Substitutions in a minibinder against Cu-Zn superoxide dismutase

The target was a eukaryotic Cu-Zn superoxide dismutase, an enzyme that converts superoxide to oxygen and hydrogen peroxide. The site was a patch of exposed strands and the loops around them, with hydrophobic side chains set among polar and charged ones.

Target sequence: MESGKSTVKAVAVISSADNNVRGSLHFLQHPNGVTHVKGTIFGLKPGLHGFHIHALGDTTNGCNSTGPHFNPLKKDHGAPSDTERHAGDLGNIVAGSDGVAAVSISDRQIPLSGQHSILGRAVVVHADPDDLGKGGHELSKTTGNAGGRIGCGIIGLQSSV

Starting binder, 72 residues: GERDKKAEAEFFKYIRYAFAAGSPEEFVQTEEFRALVKLRKELMKPRAFARMMRRFMRYYEAEAAERARAAQ

Modelled complex:
Amino acid sequence: MESGKSTVKAVAVISSADNNVRGSLHFLQHPNGVTHVKGTIFGLKPGLHGFHIHALGDTTNGCNSTGPHFNPLKKDHGAPSDTERHAGDLGNIVAGSDGVAAVSISDRQIPLSGQHSILGRAVVVHADPDDLGKGGHELSKTTGNAGGRIGCGIIGLQSSV
Amino acid sequence: GERDKKAEAEFFKYIRYAFAAGSPEEFVQTEEFRALVKLRKELMKPRAFARMMRRFMRYYEAEAAERARAAQ
Repeated sequence: MESGKSTVKAVAVISSADNNVRGSLHFLQHPNGVTHVKGTIFGLKPGLHGFHIHALGDTTNGCNSTGPHFNPLKKDHGAPSDTERHAGDLGNIVAGSDGVAAVSISDRQIPLSGQHSILGRAVVVHADPDDLGKGGHELSKTTGNAGGRIGCGIIGLQSSV
Repeated sequence: GERDKKAEAEFFKYIRYAFAAGSPEEFVQTEEFRALVKLRKELMKPRAFARMMRRFMRYYEAEAAERARAAQ
């Protein structure tokens, strides 16, 4: 049994084209299969912002080159609590009146190892709220109608000391 | 005022999405919910915020009770 052997860590540095949105996120996968995502993102308009893992860690065209939501099981967009969701569907983060979002998410569909690893992919913050697939909009079941990609970072390995 | 009405409408719009996606009990324990309530408290006049939270509690309790009955 190798499930208790090690804890996997990753990091993403969040940036944007105009340098307004910035921050860092730390990913910690526990041996029990849960990945914890914690960190702080600055420069956001107060309110809800869609928050997703995108398939590609390709920032050659800023956040626009990161591809669609990470969706290895070819499902529709949903909320983190839905069985019908993209693996990358992490819902929303909330920026306070000061424009700062304190991120604290736990999820079982974003591992740091194995076939569906999120390592080398991107985490993306959106301009608008993710409607969790419930908004009735033509984009609700694809992107959650969350709008433009206003900040992103490539998910890379961090030391596991 | 009109700002408070908009803030309340957006709050309940999202709450309906969140409750439809999962359980009300799980959602209200999330950092997302706590941060959303805190933001509304900061943006709204105190009386408007209090009214919204009373409406929310009634809505939450009705939704939780309905789901408890459906699970029996």

All structures and binding effects came from a structure prediction model, so they are plausible estimates rather than measurements. The binder met the target through helices 1 and 3. Each step made one or two substitutions in the incumbent, the best design so far, and was judged against it.

Step 1 was Ala35Trp/Glu42Thr, both in helix 3. Binder Ala35 had rested on target Val94, and binder Glu42 had touched and hydrogen-bonded to target Ser97. Predicted affinity fell sharply, and the pair was dropped. No reliable pose emerged. Tryptophan may have been too bulky beside Val94, although this step could not separate the two changes.

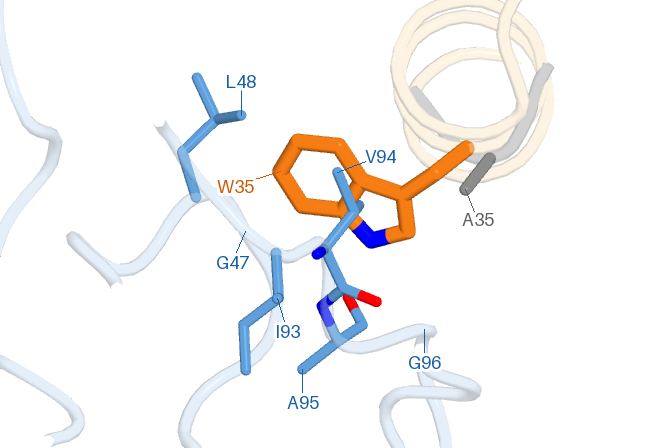
Ala35Trp overlaid on the incumbent's pose near target Leu48 and Val94, with the old side chain gray, the new one orange and target residues blue. Here and below, any dashes link polar atoms that lie close in one sampled model; the description keeps to bonds found in a majority of the models.

Step 2 was Tyr14Val, in helix 1. The tyrosine had lain against target Leu48, Asn92 and Leu132, with a hydrogen bond to Asn92. There was a large fall in predicted affinity, and the binder could not be placed with confidence. Valine was probably too short to bridge the strands and the loop, and its side chain could offer no hydrogen bond.

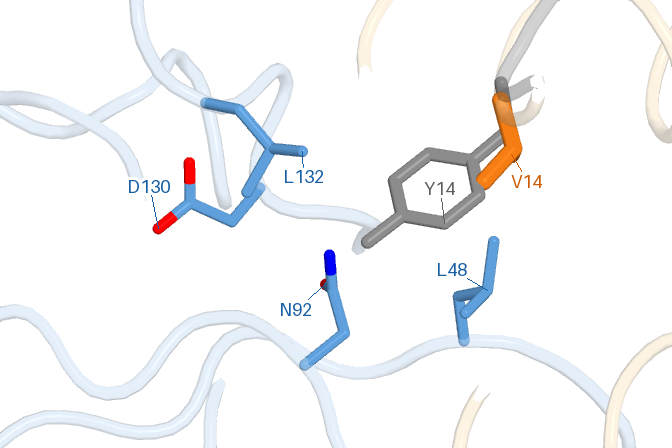
Tyr14Val overlaid on the incumbent's pose, with target Leu48, Asn92 and Leu132.

Step 3 combined Tyr17Asn/Ala18Val in helix 1. Binder Tyr17 had covered target Asp131, Lys134 and Gly135, while binder Ala18 had grazed target Leu132. Predicted affinity fell steeply, leaving no dependable pose. Losing a broad ring against that loop was a plausible cause, but the larger side chain at position 18 could also have contributed.

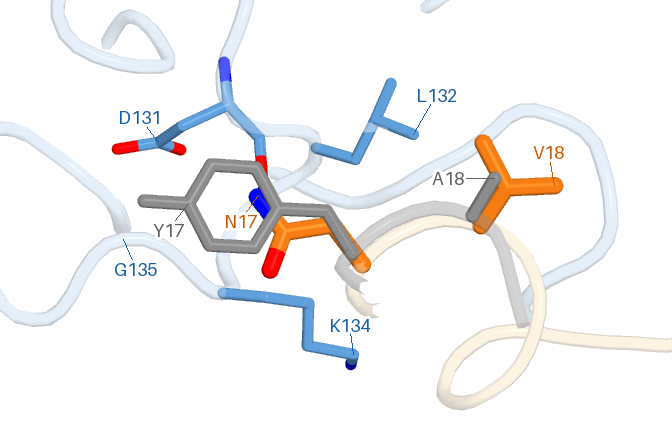
Tyr17Asn/Ala18Val with target Asp131, Leu132, Lys134 and Gly135.

Step 4, Tyr14Phe/Ala35Phe, changed the tyrosine that had hydrogen-bonded to target Asn92 and the alanine that had met target Val94. The pair brought a large fall in predicted affinity and an uncertain pose. The missing hydroxyl at position 14, the added bulk at position 35, or both might have been responsible.

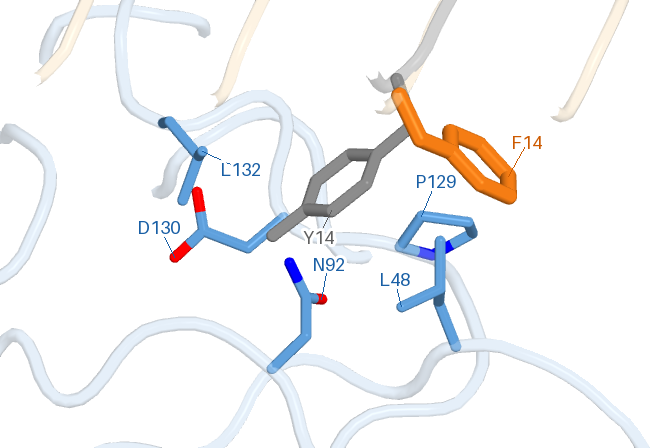
Tyr14Phe superposed on the incumbent's pose beside target Leu48, Asn92 and Leu132.

Step 5 was Tyr17Ile/Leu39Ile. The tyrosine had lain on the target loop around Lys134, and the leucine, in helix 3, had contacted target Pro46, Gly96 and Ser97. Predicted affinity fell far below the incumbent's, with no trustworthy placement. Isoleucine branches close to the backbone and may have had an unsuitable shape at either position, despite being hydrophobic.

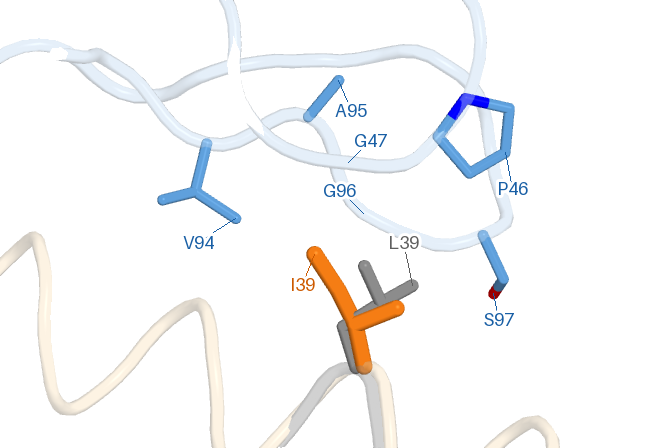
Leu39Ile overlaid on the incumbent's pose, with target Pro46, Gly96 and Ser97.

Step 6 was Ala21Trp, in helix 1, where the alanine's backbone had hydrogen-bonded to target Ser81. Predicted affinity fell heavily, and the starting design remained the incumbent. The variant had no reliable pose. A backbone hydrogen bond requires a close approach, which a large indole ring probably obstructed.

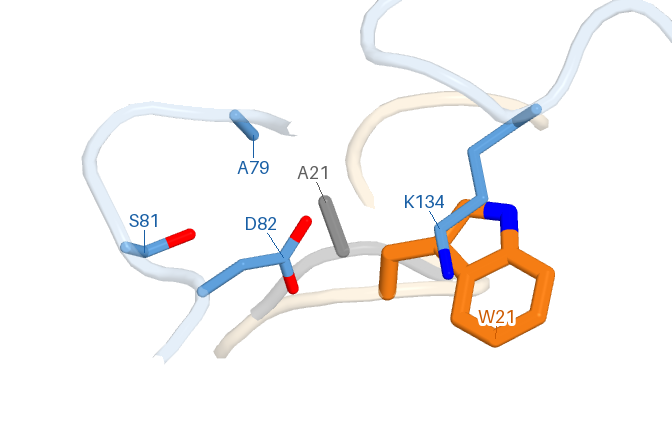
Ala21Trp superposed on the incumbent's pose near target Ala79, Ser81 and Asp82.

Step 7 was Glu42Asp, in helix 3. The glutamate had leaned on target Ser97 and hydrogen-bonded to both its backbone and its side chain. Predicted affinity rose, and this variant became the incumbent. Binder Asp42 kept the negative charge on a shorter side chain but only brushed Ser97, so the contacts did not explain the gain.

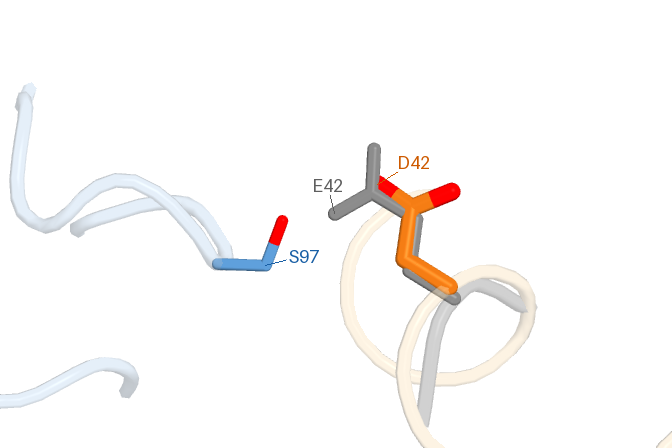
Glu42Asp beside target Ser97.

Step 8, Leu39Val, shortened the side chain that had reached target Pro46, Gly96 and Ser97. A steep fall in predicted affinity followed, and the binder's position became uncertain. Proline and glycine offer a shallow surface that a partner must reach out to cover, and valine probably lacked the length.

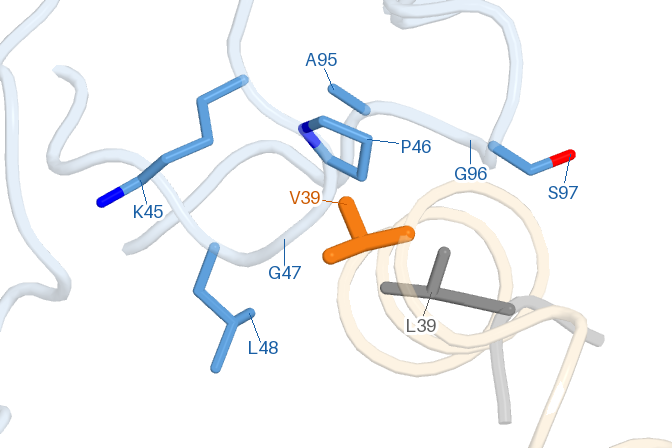
Leu39Val overlaid on the incumbent's pose near target Pro46, Gly96 and Ser97.

Step 9 was Ala21His, at the residue whose backbone had bonded to target Ser81. Predicted affinity fell sharply, and no convincing complex was modelled. Histidine is smaller and more polar than tryptophan, yet its ring may still have needed more room than the position allowed.

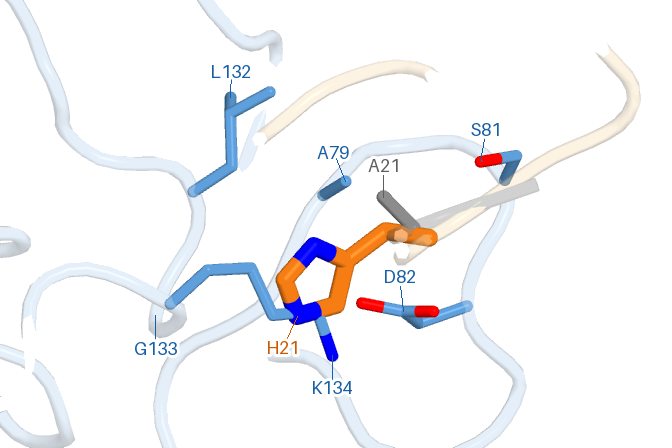
Ala21His overlaid on the incumbent's pose, with target Ser81, Asp82 and Lys134.

Step 10, Ala21Asn, put an amide side chain at the same position next to target Ser81. The fall in predicted affinity was large, and the pose was unreliable. Asparagine could in principle have hydrogen-bonded to the polar loop, but apparently any such benefit was outweighed by its size or its weaker preference for helices.

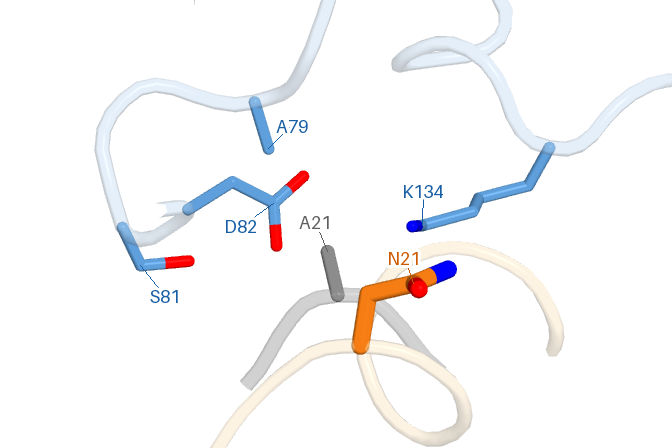
Ala21Asn superposed on the incumbent's pose beside target Ala79, Ser81 and Asp82.

Step 11 was Ala21Leu, an aliphatic replacement for the alanine beside target Ser81. Predicted affinity fell a long way, with no dependable placement. Leucine suits helices well, so size was the simplest explanation shared by the aromatic, polar and aliphatic replacements here.

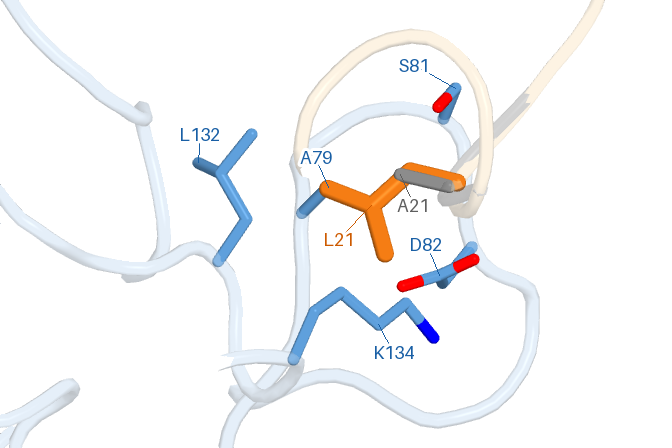
Ala21Leu overlaid on the incumbent's pose near target Ser81, Leu132 and Lys134.

Step 12 made Ala35Trp alone, replacing the methyl group that had sat on target Val94. Predicted affinity fell steeply, and the binder could not be confidently placed. Tryptophan was therefore damaging in the model even without the threonine of step 1. Helix 3 probably ran too close to the target strand to admit a large ring.

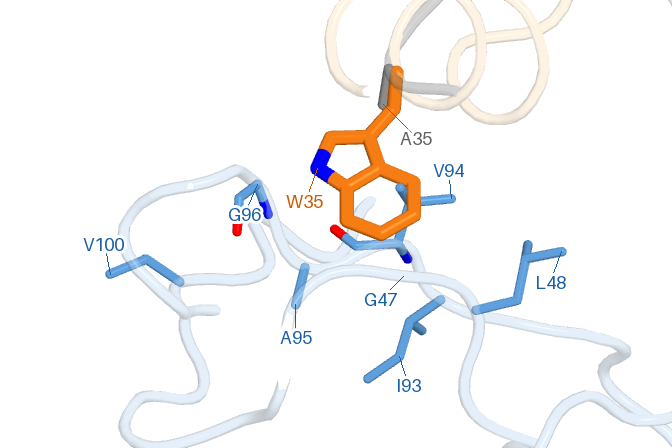
Ala35Trp superposed on the incumbent's pose, with target Leu48, Val94 and Gly96.

Step 13 was Arg40Tyr/Leu43Lys, in helix 3. The arginine had made no consistent target contact, and the leucine had only skimmed target Ser97. Predicted affinity fell, and the pair was not kept. Neither new residue engaged the target steadily, while binder Leu39 traded its contact with target Pro46 for one with Gly47. This suggested a small shift of the helix, which could not be assigned to either substitution.

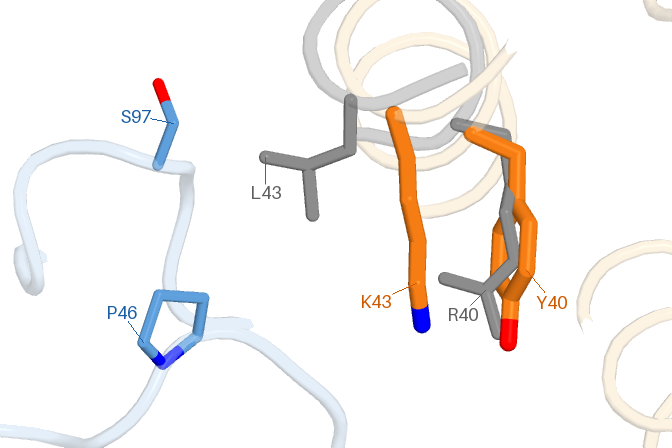
Arg40Tyr/Leu43Lys with target Pro46 and Ser97.

Step 14 was Glu32Ser/Leu43Glu, also in helix 3. The glutamate had lightly touched target Leu48, Asn92 and Val94, and the leucine had grazed target Ser97. The result was a fall in predicted affinity. Binder Ser32 gained a hydrogen bond to the backbone of target Asn92, but binder Glu43 made no lasting contact and binder Leu36 lost its packing against target Leu48. The new bond may have been worth less than the lost hydrophobic contact.

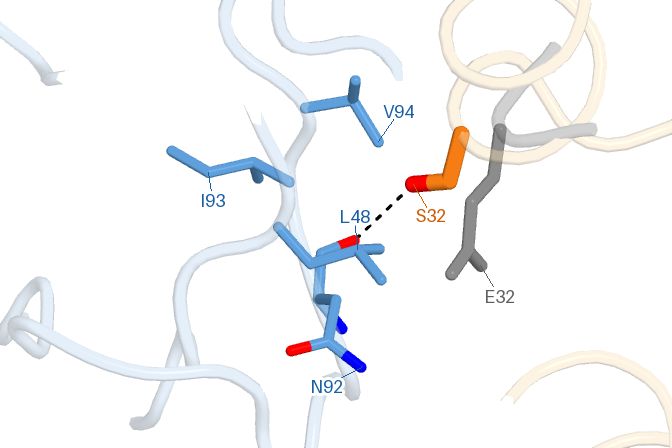
Glu32Ser beside target Leu48, Asn92 and Val94.

Step 15 combined Ala18Asp/Ala21His. The first alanine had brushed target Leu132, and the second had bonded through its backbone to target Ser81. Predicted affinity fell heavily, with no reliable pose. Histidine alone had done likewise in step 9, so aspartate offered no rescue, and its own effect remained unknown.

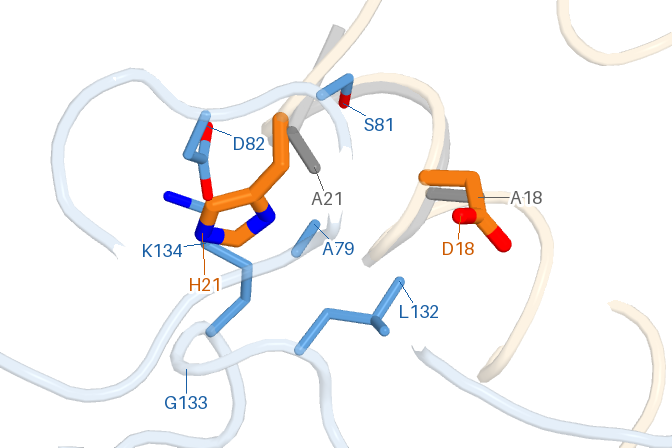
Ala18Asp/Ala21His overlaid on the incumbent's pose, with target Ser81, Leu132 and Lys134.

Step 16 was Asp42Pro, at a residue that had made only glancing contact with target Ser97. A large fall in predicted affinity followed, and the pose was uncertain. So slight a contact was unlikely to account for this. Proline lacks the backbone amide hydrogen used in helical bonding and probably distorted helix 3.

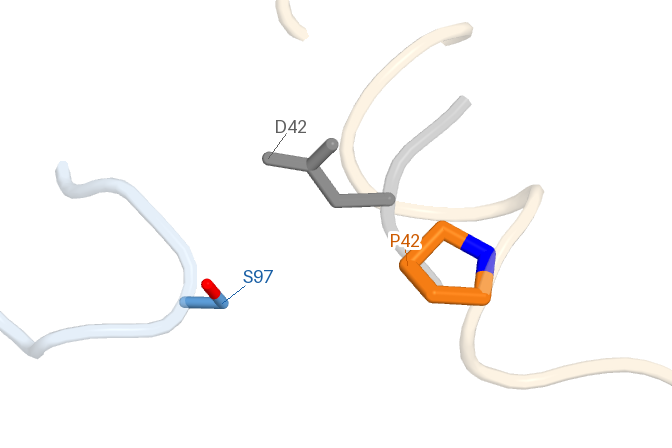
Asp42Pro with target Ser97.

Step 17 was Ala7Leu/Tyr17Trp, in helix 1. The alanine had made no regular target contact, and the tyrosine had rested on target Asp131, Lys134 and Gly135. Predicted affinity rose, and both substitutions joined Asp42 in the incumbent. Binder Trp17 covered the same loop residues, and binder Ala21 now packed against target Leu132 and Lys134. The broader ring may have seated the helix better on the loop. Binder Leu7 did not steadily touch the target, but an indirect contribution could not be excluded.

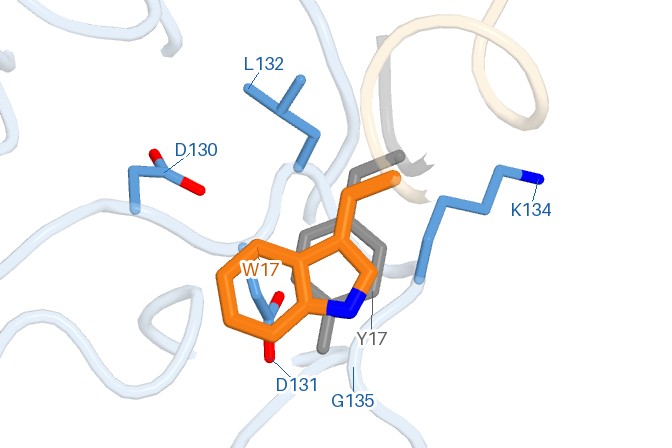
Tyr17Trp with target Asp131, Lys134 and Gly135.

Step 18 was Glu32Pro/Leu39Lys. The glutamate had skimmed target Leu48, Asn92 and Val94, and the leucine had lain against target Pro46, Gly96 and Ser97. Predicted affinity fell sharply, and the incumbent stood. No trustworthy pose remained. Proline might have disturbed helix 3, and lysine put a charge where a hydrophobic side chain had packed; either could have been responsible.

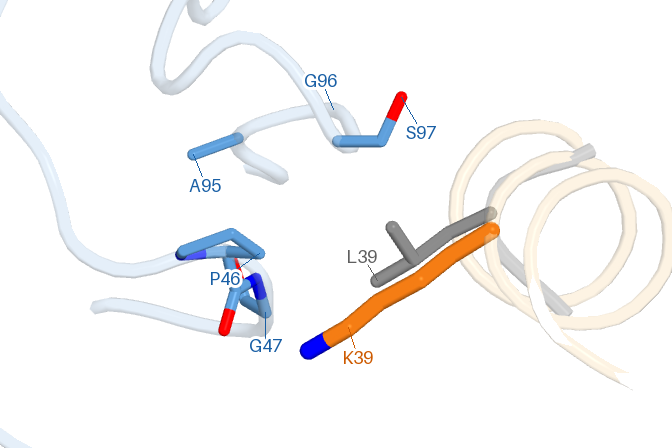
Leu39Lys overlaid on the incumbent's pose near target Pro46, Gly96 and Ser97.

The best design overall was that of step 17, carrying Ala7Leu/Tyr17Trp/Glu42Asp. Its predicted affinity was far above that of the start, and its interface was modelled with confidence.

Final sequence: GERDKKLEAEFFKYIRWAFAAGSPEEFVQTEEFRALVKLRKDLMKPRAFARMMRRFMRYYEAEAAERARAAQ

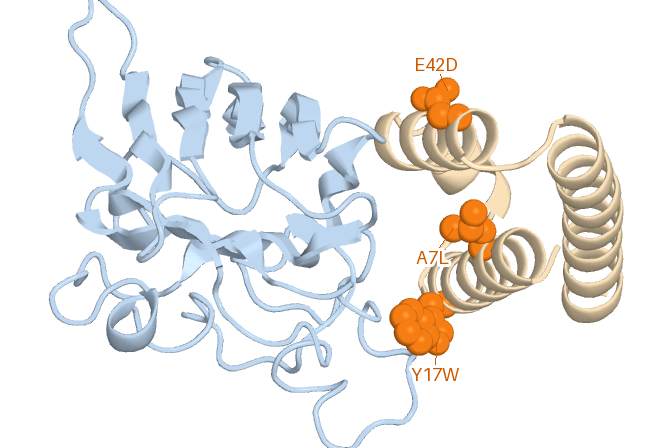
The whole final complex, with the target pale blue, the binder pale orange and the side chains changed by Ala7Leu/Tyr17Trp/Glu42Asp as orange spheres.

On binder helix 1, the predictions favored two aromatic residues followed by small ones. Tyr14 spanned target Leu48, Asn92 and Leu132 and hydrogen-bonded to Asn92, although the value of its hydroxyl was never tested alone. Position 17 suited a broad ring against target Asp131, Lys134 and Gly135, with tryptophan faring best in a design that also carried Leu7. Binder Ala20 and Ala21 lay close against target Lys134, and Ala21 also met target Leu132.

On binder helix 3, the predictions favored a small Ala35 against target Val94, a hydrophobic Leu36 against target Leu48, and the reach of Leu39 over target Pro46, Gly96 and Ser97. Positions 20 and 36 were never varied, so their roles were inferred from contacts. At position 42, aspartate was preferred to glutamate even though the hydrogen bonds to target Ser97 were lost.

The changes to avoid, by these predictions, were larger side chains at binder position 21, a bulky ring at 35, shortening to valine at 14 or 39, and proline at 42. Nonaromatic residues at 17 and charged ones at 39 or 43 also accompanied falls in predicted affinity, but were tried only in pairs. Overall, the modelled target preferred aromatic rings and leucines where there was surface to cover, and alanines where the helices came close.